# A nanobody against a DUF2442 domain-containing protein

The surface covered by this nanobody lay mainly along the strands of its target, a DUF2442 domain-containing protein from Pseudomonadota, and spread onto neighbouring loop and helix residues. Much of it was nonpolar, with threonines and acidic side chains offering partners for hydrogen bonds and salt bridges.

Target sequence: MEYRLQTDVSEFVIRQEPLGLWDLWIDGMPTLTFPCPEDAAKAVYEQDSGYIVWDQLEEHSAPQDLSGWQQIVPE

Starting nanobody: QVQLVESGGALVQPGGSLRLSCAASGFTFSEVLTRWYRQAPGKEREWVAGMAPFSDRTSYEDSVKGRFTISRDDARNTVYLQMNSLKPEDTAVYYCNVLGDDEYWGQGTQVTVSS

Computed backbone of the complex, before any changes:
């Protein structure tokens, strides 16, 4: 399962890993692991994503929470 | 060849402190997602902490927040886990992990917290 967010600077992916945690990926580079996908979405909004280009923007349009992300369910 | 070697595991009393180290060969820690995991006997391996590539950003499992600190020494190419206020439930084998193009694991170091 994963969640995707396209922005002007990068595509963010919140991807579940085999142990049930959630990794934040930015343009194919993993940055941080979180216990739930909501924490990863919050980190992007608060600019604590671990990706300096995003985290240092003066303004951004990311959703406040996971509900604004596109959910991708594997078939 | 990629190798990760953990060290610093020991027997300590509750309330004590330890610092675990993870030394690498074959890659640079600052360029990969670095993580610590742990596994207690009879339990599934669980994530403890992570540190982002090219950054000082970190994340922690809730039960260790405020007690454990992941850090990276880029000059020594080494990752640490400082563990304070240790509790018996922290008893586990601790594993260093990296994720970049591929995922690699260390062999683990035993931490035992017991009176």
């Amino acid at each position: 399962m994963e969640y995707r967010l396209q922005t002007d600077v990068s595509e963010f992916v919140i991807r579940q890993e085999p142990l049930g945690l959630w990794d934040l990926w930015i343009d194919g580079m993993p940055t941080l692991t979180f216990p739930c996908p909501e924490d990863a979405a919050k980190a992007v909004y608060e600019q604590d994503s671990g990706y300096i280009v995003w985290d240092q923007l003066e303004e951004h349009s990311a959703p406040q929470d996971l509900s604004g992300w596109q959910q991708i369910v594997p078939e | 060849q990629v190798q990760l070697v953990e060290s610093g595991g020991a027997l300590v009393q509750p309330g004590g402190s330890l610092r675990l180290s993870c030394a690498a060969s074959g890659f640079t820690f600052s360029e990969v997602l670095t993580r610590w995991y742990r596994q207690a006997p009879g339990k599934e391996r669980e994530w403890v902490a992570g540190m982002a590539p090219f950054s000082d950003r970190t994340s922690y499992e809730d039960s260790v927040k405020g007690r454990f600190t992941i850090s990276r020494d880029d000059a020594r190419n080494t990752v640490y886990l400082q563990m304070n206020s240790l509790k018996p439930e922290d008893t586990a084998v601790y594993y260093c992990n990296v994720l970049g193009d591929d995922e690699y694991w260390g062999q683990g170091t035993q931490v035992t917290v017991s009176s």

Every structure and every effect on binding described here came from computation, and none was measured. Residues are numbered sequentially along each chain, without an antibody numbering scheme.

At the start, the binder touched the target with all three of its binding loops, the CDRs. In CDR1, L33 lay against target P30, T31 and L32, while R35 reached target D23 and T33. CDR2 covered the region around target M29 and G50, and CDR3 placed L99 against target W25 and P30. From the framework, binder Y37 met target L19, and binder W47 met target L21, T33, F34 and P35.

A script chose the replacements, all of them in the binder. Each step was built on and compared with the best design up to that point, called the parent.

## CDR3 and the edge of CDR2

Step 1 replaced L with V at position 99, and in the prediction the variant seemed to bind far less strongly than the parent. The leucine had rested against target W25 and P30, two rings well suited to a nonpolar partner. With valine, the binder could not be placed on the target with confidence. Valine is shorter and branches closer to the backbone, so it may have failed to reach those rings.

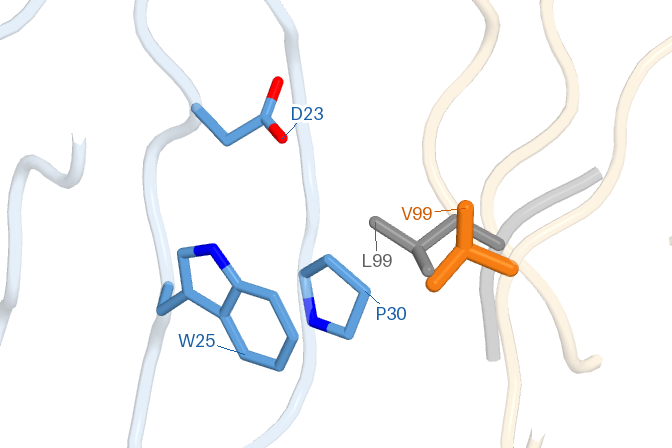
L to V at binder position 99, with the old side chain in gray, the new one in orange, and target D23, W25 and P30 in blue. These views use one predicted model apiece and draw its polar contacts as dashes; the description keeps to bonds found in a majority of the models.

Step 2 combined T to V at position 58 with L to W at position 99, and was flagged as probably much looser than the parent. Binder T58 had only grazed target L32, whereas binder L99 had been seated on target W25 and P30. No reliable complex emerged. Tryptophan may have been too bulky for the leucine's place, but neither replacement was tested alone, so the loss could not be assigned to either.

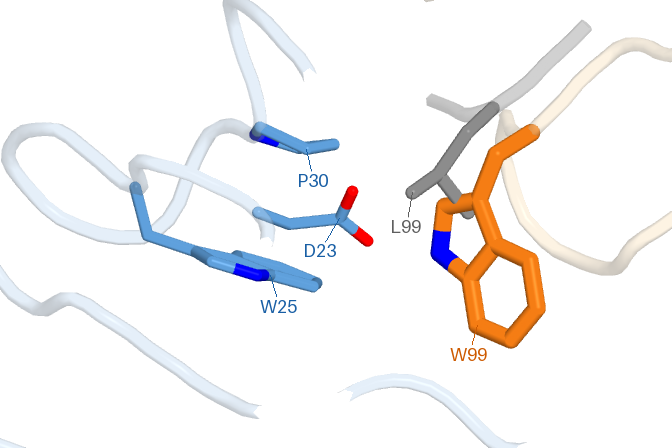
L to W at binder position 99, beside target D23, W25 and P30.

What S to K at position 55 did in step 3 was sharply reduce predicted binding. The serine had made only glancing contact with target G50, and the lysine variant had no dependable placement. A long, charged side chain may have been hard to fit so near the target's backbone, though the faint original contact did little to explain so large a loss.

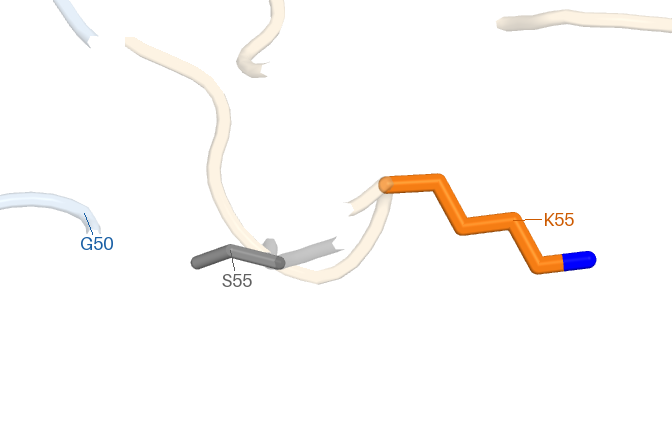
S to K at binder position 55, with target G50.

For G to S at position 100, in step 4, the model expected binding to hold. The glycine had no lasting contact with the target, and the serine just brushed target W25 and P30. A small hydroxyl group at the edge of a nonpolar patch apparently added little. The starting design remained the parent.

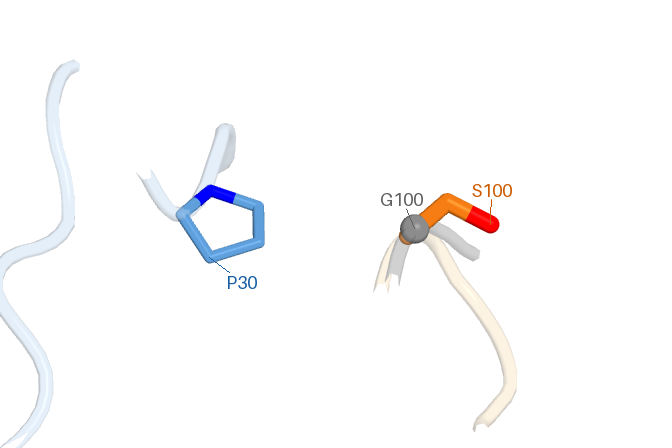
G to S at binder position 100, with target P30.

## The loops around the target's strands

In step 5, the variant with A to V at position 52 seemed, by computation, to bind far more weakly than the parent. The alanine had been tucked against target T31, L32 and G50, and with valine no convincing binding arrangement was found. The likely reading was that this space suited a single methyl group and had little room for more.

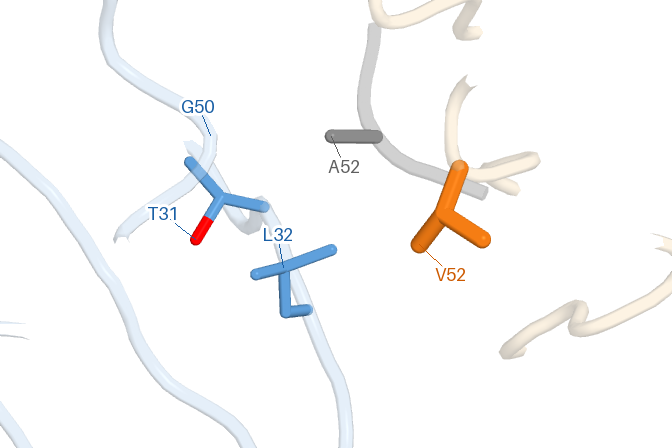
A to V at binder position 52, among target T31, L32 and G50.

Step 6, A to H at position 52, was flagged by the model as probably looser than the parent. Histidine kept the contacts with target T31 and G50, lost target L32, and made a hydrogen bond to the backbone of target S49.

Other contacts shifted as well. Binder S55 settled against target G50 and binder S59 against target L32, while binder R57 left target G50 and gained a hydrogen bond to the backbone of target D48. Binder P53 lost target M29, and binder L99 lost target W25. The ring seemed to have been accommodated by moving the binder, at a cost that the new hydrogen bonds did not repay.

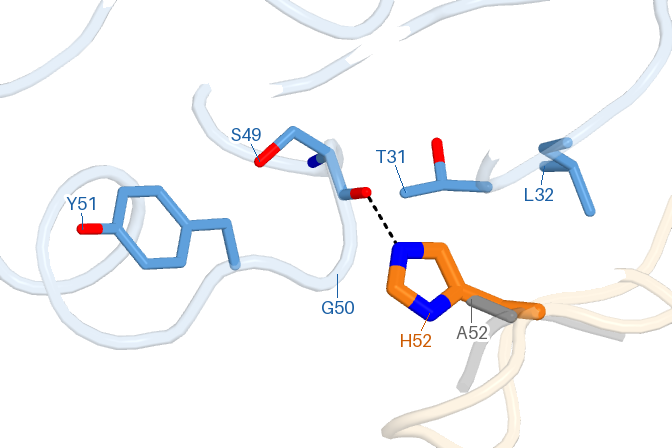
A to H at binder position 52, with target T31, L32, S49, G50 and Y51.

The effect of step 7, R to S at position 35, was a large drop in predicted binding. The arginine had formed a salt bridge with target D23 and a hydrogen bond to target T33. Serine has neither its reach nor its positive charge, which plausibly explained why the variant could not be positioned reliably.

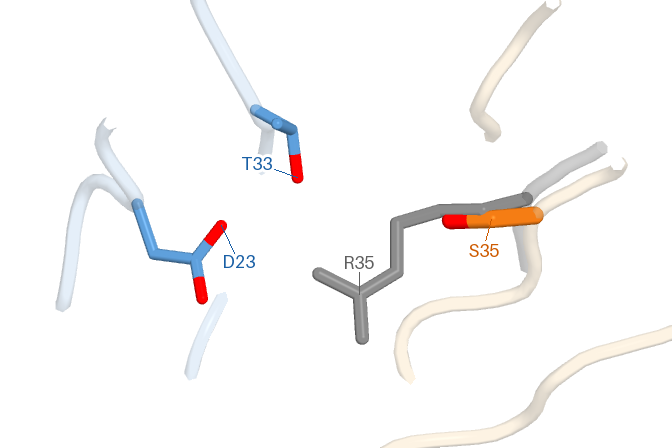
R to S at binder position 35, with target D23 and T33.

For D to E at position 101, in step 8, binding was expected to stay about the same. Neither acid made a persistent contact with the target, so lengthening the side chain while keeping its charge presumably changed little. The replacement was not kept.

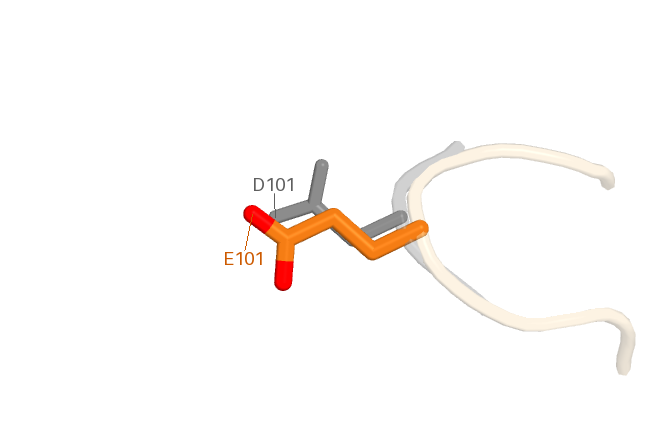
D to E at binder position 101, with no target residue near enough to be drawn.

## CDR2, from target F34 to target M29

Step 9 introduced S to Y at position 59, and in the prediction this variant seemed to bind more strongly than the parent. The serine's hydrogen bond to the backbone of target T33 gave way to packing between the tyrosine and target F34. Elsewhere, binder R57 gained a hydrogen bond to the backbone of target D48, binder W105 came against target L19, and binder W47 lost target P35.

Two aromatic rings can bury considerable nonpolar surface between them, and this may have been worth more than a hydrogen bond that had to compete with water. The variant with Y59 became the parent.

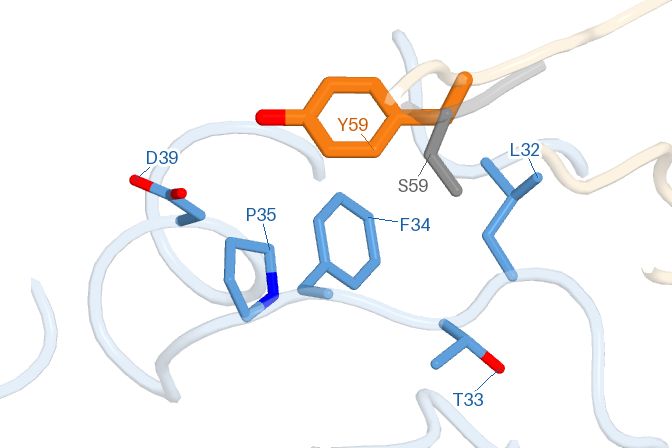
S to Y at binder position 59, with target L32, T33, F34, P35 and D39.

Step 10, A to L at position 52, was flagged as probably far looser than this new parent. Alanine had fitted against target T31, L32 and G50, but leucine yielded no trustworthy complex. Valine, histidine and leucine had all fared worse than alanine, which suggested a tight space. Size alone did not set the penalty, however, since histidine had cost less than the smaller valine.

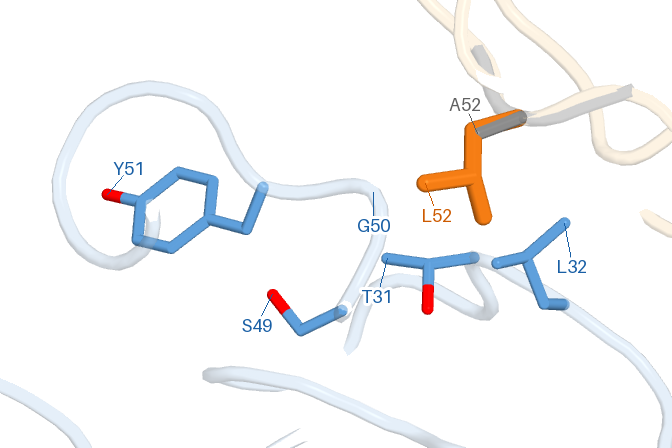
A to L at binder position 52, laid onto the parent's pose, with target T31, L32, S49, G50 and Y51.

What F to H at position 54 did in step 11 was greatly weaken modelled binding. Phenylalanine had packed against target M29, a common pairing of an aromatic ring with methionine. The more polar histidine only skimmed target M29 and I52. Lost packing may have contributed to the decline in this parent.

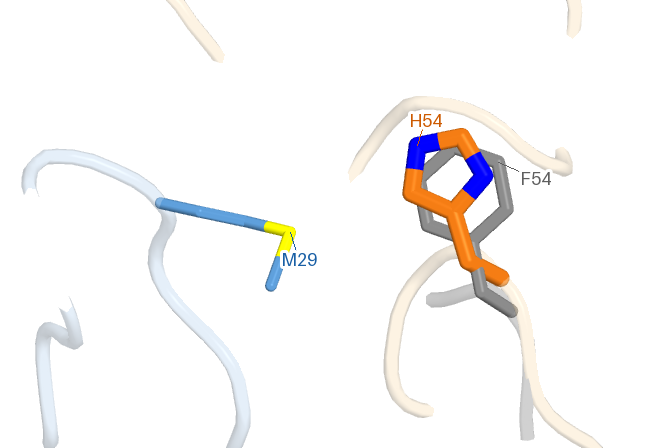
F to H at binder position 54, with target M29.

For step 12, which joined F to Q at position 54 with R to S at position 57, the model expected binding to rise. Position 54 gave up its packing on target M29, and the glutamine lightly touched target I52. The arginine had lain against target D48 and G50, with a hydrogen bond to the backbone of the former, whereas the serine only grazed target L32, G50 and D55.

These lighter contacts did not explain the gain, and neither replacement could be credited alone. The result did show that the phenylalanine was dispensable in this combination, so lost packing was at most a partial account of step 11. Both replacements were carried forward, giving a parent with Q54, S57 and Y59.

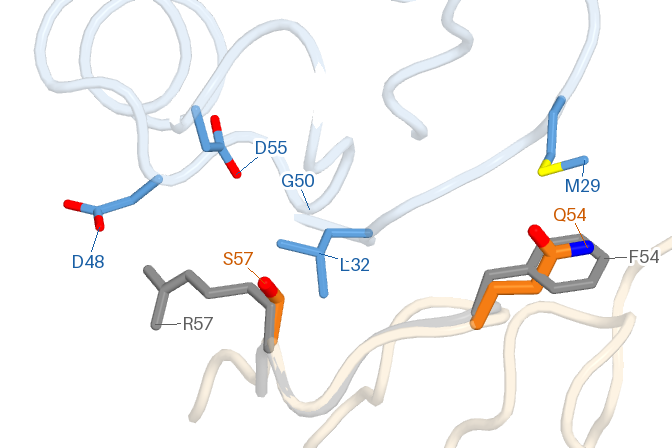
F to Q at binder position 54 and R to S at position 57, with target M29, L32, D48, G50 and D55.

Step 13 was a reversion, Y to S at position 59, and the computed variant appeared to bind less strongly than the parent. The hydrogen bond to the backbone of target T33 returned, and the packing against target F34 disappeared. Tyrosine had now been preferred in two different backgrounds, supporting the inference that its ring was useful there. Binder Y59 stayed.

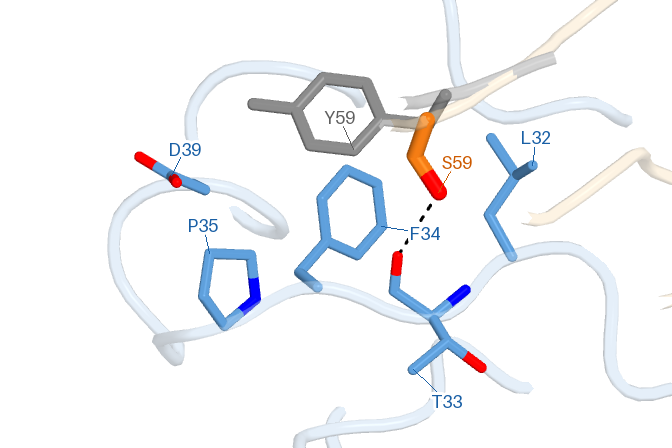
Y to S at binder position 59, with target L32, T33, F34, P35 and D39.

## CDR1 and CDR3 around target P30

The model flagged step 14, L to F at position 33, as probably much looser than the parent. Leucine had lain across target P30, T31 and L32, and with phenylalanine the binder's placement became uncertain. Both side chains are nonpolar, so shape was the likelier difficulty: a broad, rigid ring may not have fitted the strand as leucine did.

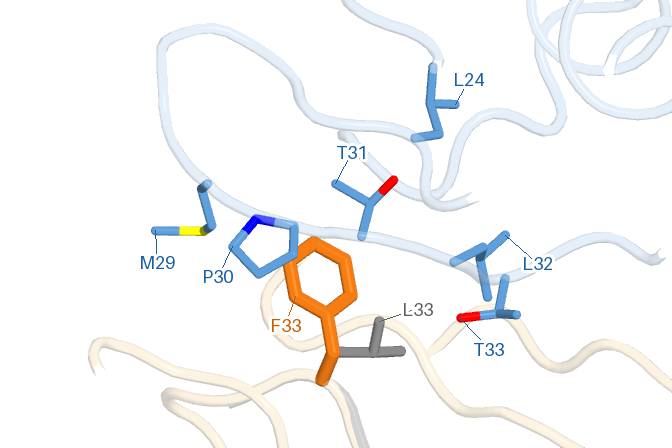
L to F at binder position 33, laid onto the parent's pose, with target L24 and M29 through T33.

Step 15 paired R to S at position 35 with L to T at position 99, and what the pair did was cut predicted binding severely. The arginine had held target D23 by a salt bridge and target T33 by both a hydrogen bond and packing, while the leucine had covered target W25 and P30. No credible complex was obtained with the two short, polar side chains. This agreed with the earlier losses at both positions, although the threonine's own share was not isolated.

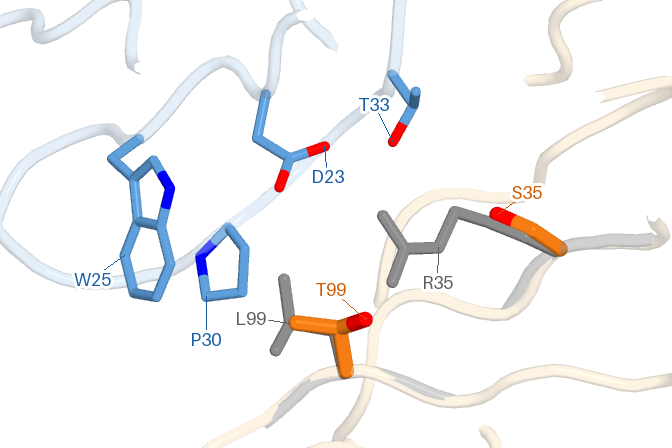
R to S at binder position 35 and L to T at position 99, laid onto the parent's pose, with target D23, W25, P30 and T33.

## CDR2 beside target M29, G50 and I52

For S to G at position 57, in step 16, the model expected binding to fall steeply. The serine had only brushed target L32, G50 and D55, yet the glycine variant had no well-defined position on the target. Such faint contacts did not account for the loss. One possibility was that glycine, with its greater backbone freedom, loosened the shape of CDR2.

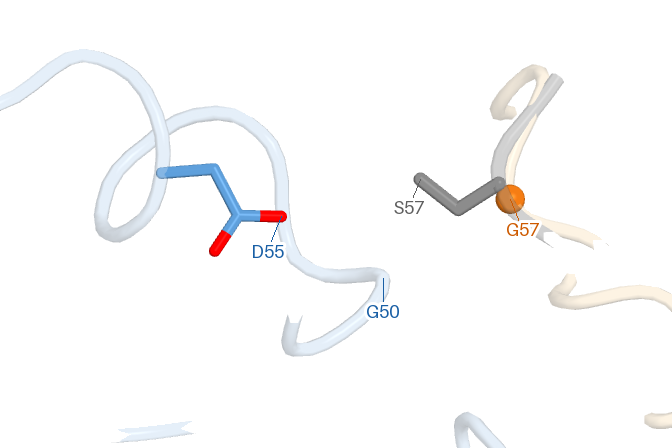
S to G at binder position 57, with target G50 and D55.

In step 17, the variant with P to F at position 53 seemed in the model to bind far less strongly than the parent. Proline had sat against target M29 and T31, and no reliable arrangement was found with phenylalanine. The replacement both added bulk and removed proline's restraint on the backbone, and either could have disturbed the fit.

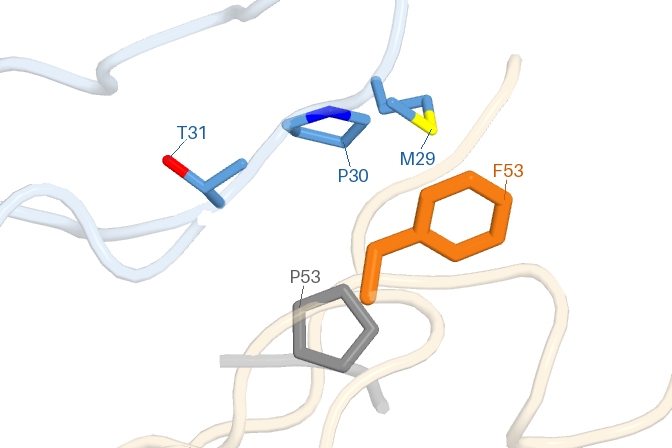
P to F at binder position 53, with target M29, P30 and T31.

Step 18, S to N at position 55, was flagged as probably far looser in its predicted binding. In this parent the serine packed against target I52, while asparagine kept no stable contact with the target. Binder Y59 gained a hydrogen bond to target D39, which evidently did not compensate. Together with the lysine of step 3, this suggested that position 55 suited a small side chain.

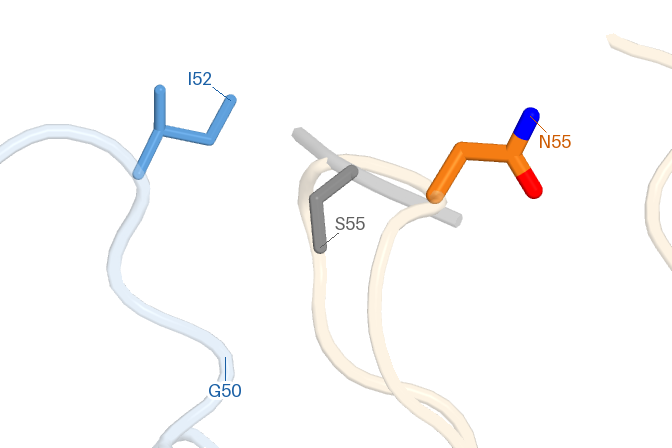
S to N at binder position 55, with target G50 and I52.

## The interface as a whole

The best design was the one made in step 12. It carried F to Q at position 54, R to S at position 57 and S to Y at position 59, all in CDR2. Its predicted binding was far better than that of the starting nanobody, and its interface was modelled with moderate confidence.

Final nanobody: QVQLVESGGALVQPGGSLRLSCAASGFTFSEVLTRWYRQAPGKEREWVAGMAPQSDSTYYEDSVKGRFTISRDDARNTVYLQMNSLKPEDTAVYYCNVLGDDEYWGQGTQVTVSS

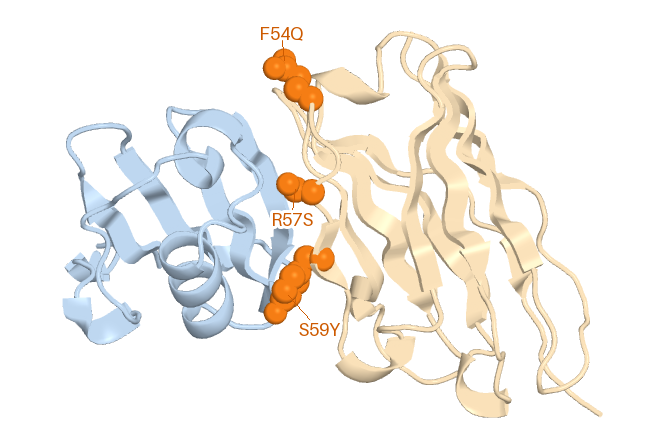
The whole final complex, with the target in pale blue, the binder in pale orange, and the side chains that differ from the start as orange spheres.

The predictions favored a binder that covered the target's strands with closely fitting nonpolar side chains: leucine at 33 on target P30 to L32, leucine at 99 on target W25 and P30, alanine at 52 against target T31, L32 and G50, and proline at 53 on target M29 and T31. They also favored the long, positive arginine at 35 for target D23 and T33, and an aromatic tyrosine at 59 for target F34. In the framework, binder Y37 and W105 covered target L19, and binder W47 covered target L21 and T33, although these positions were never varied.

Along the rest of CDR2, the predictions favored serine at 55 beside target I52, and glutamine at 54 together with serine at 57. They argued against larger side chains at 33, 52, 53 and 55, against shortening R35 or L99, against histidine at 54 alongside R57, and against glycine at 57, where even a lightly touching serine proved costly to remove.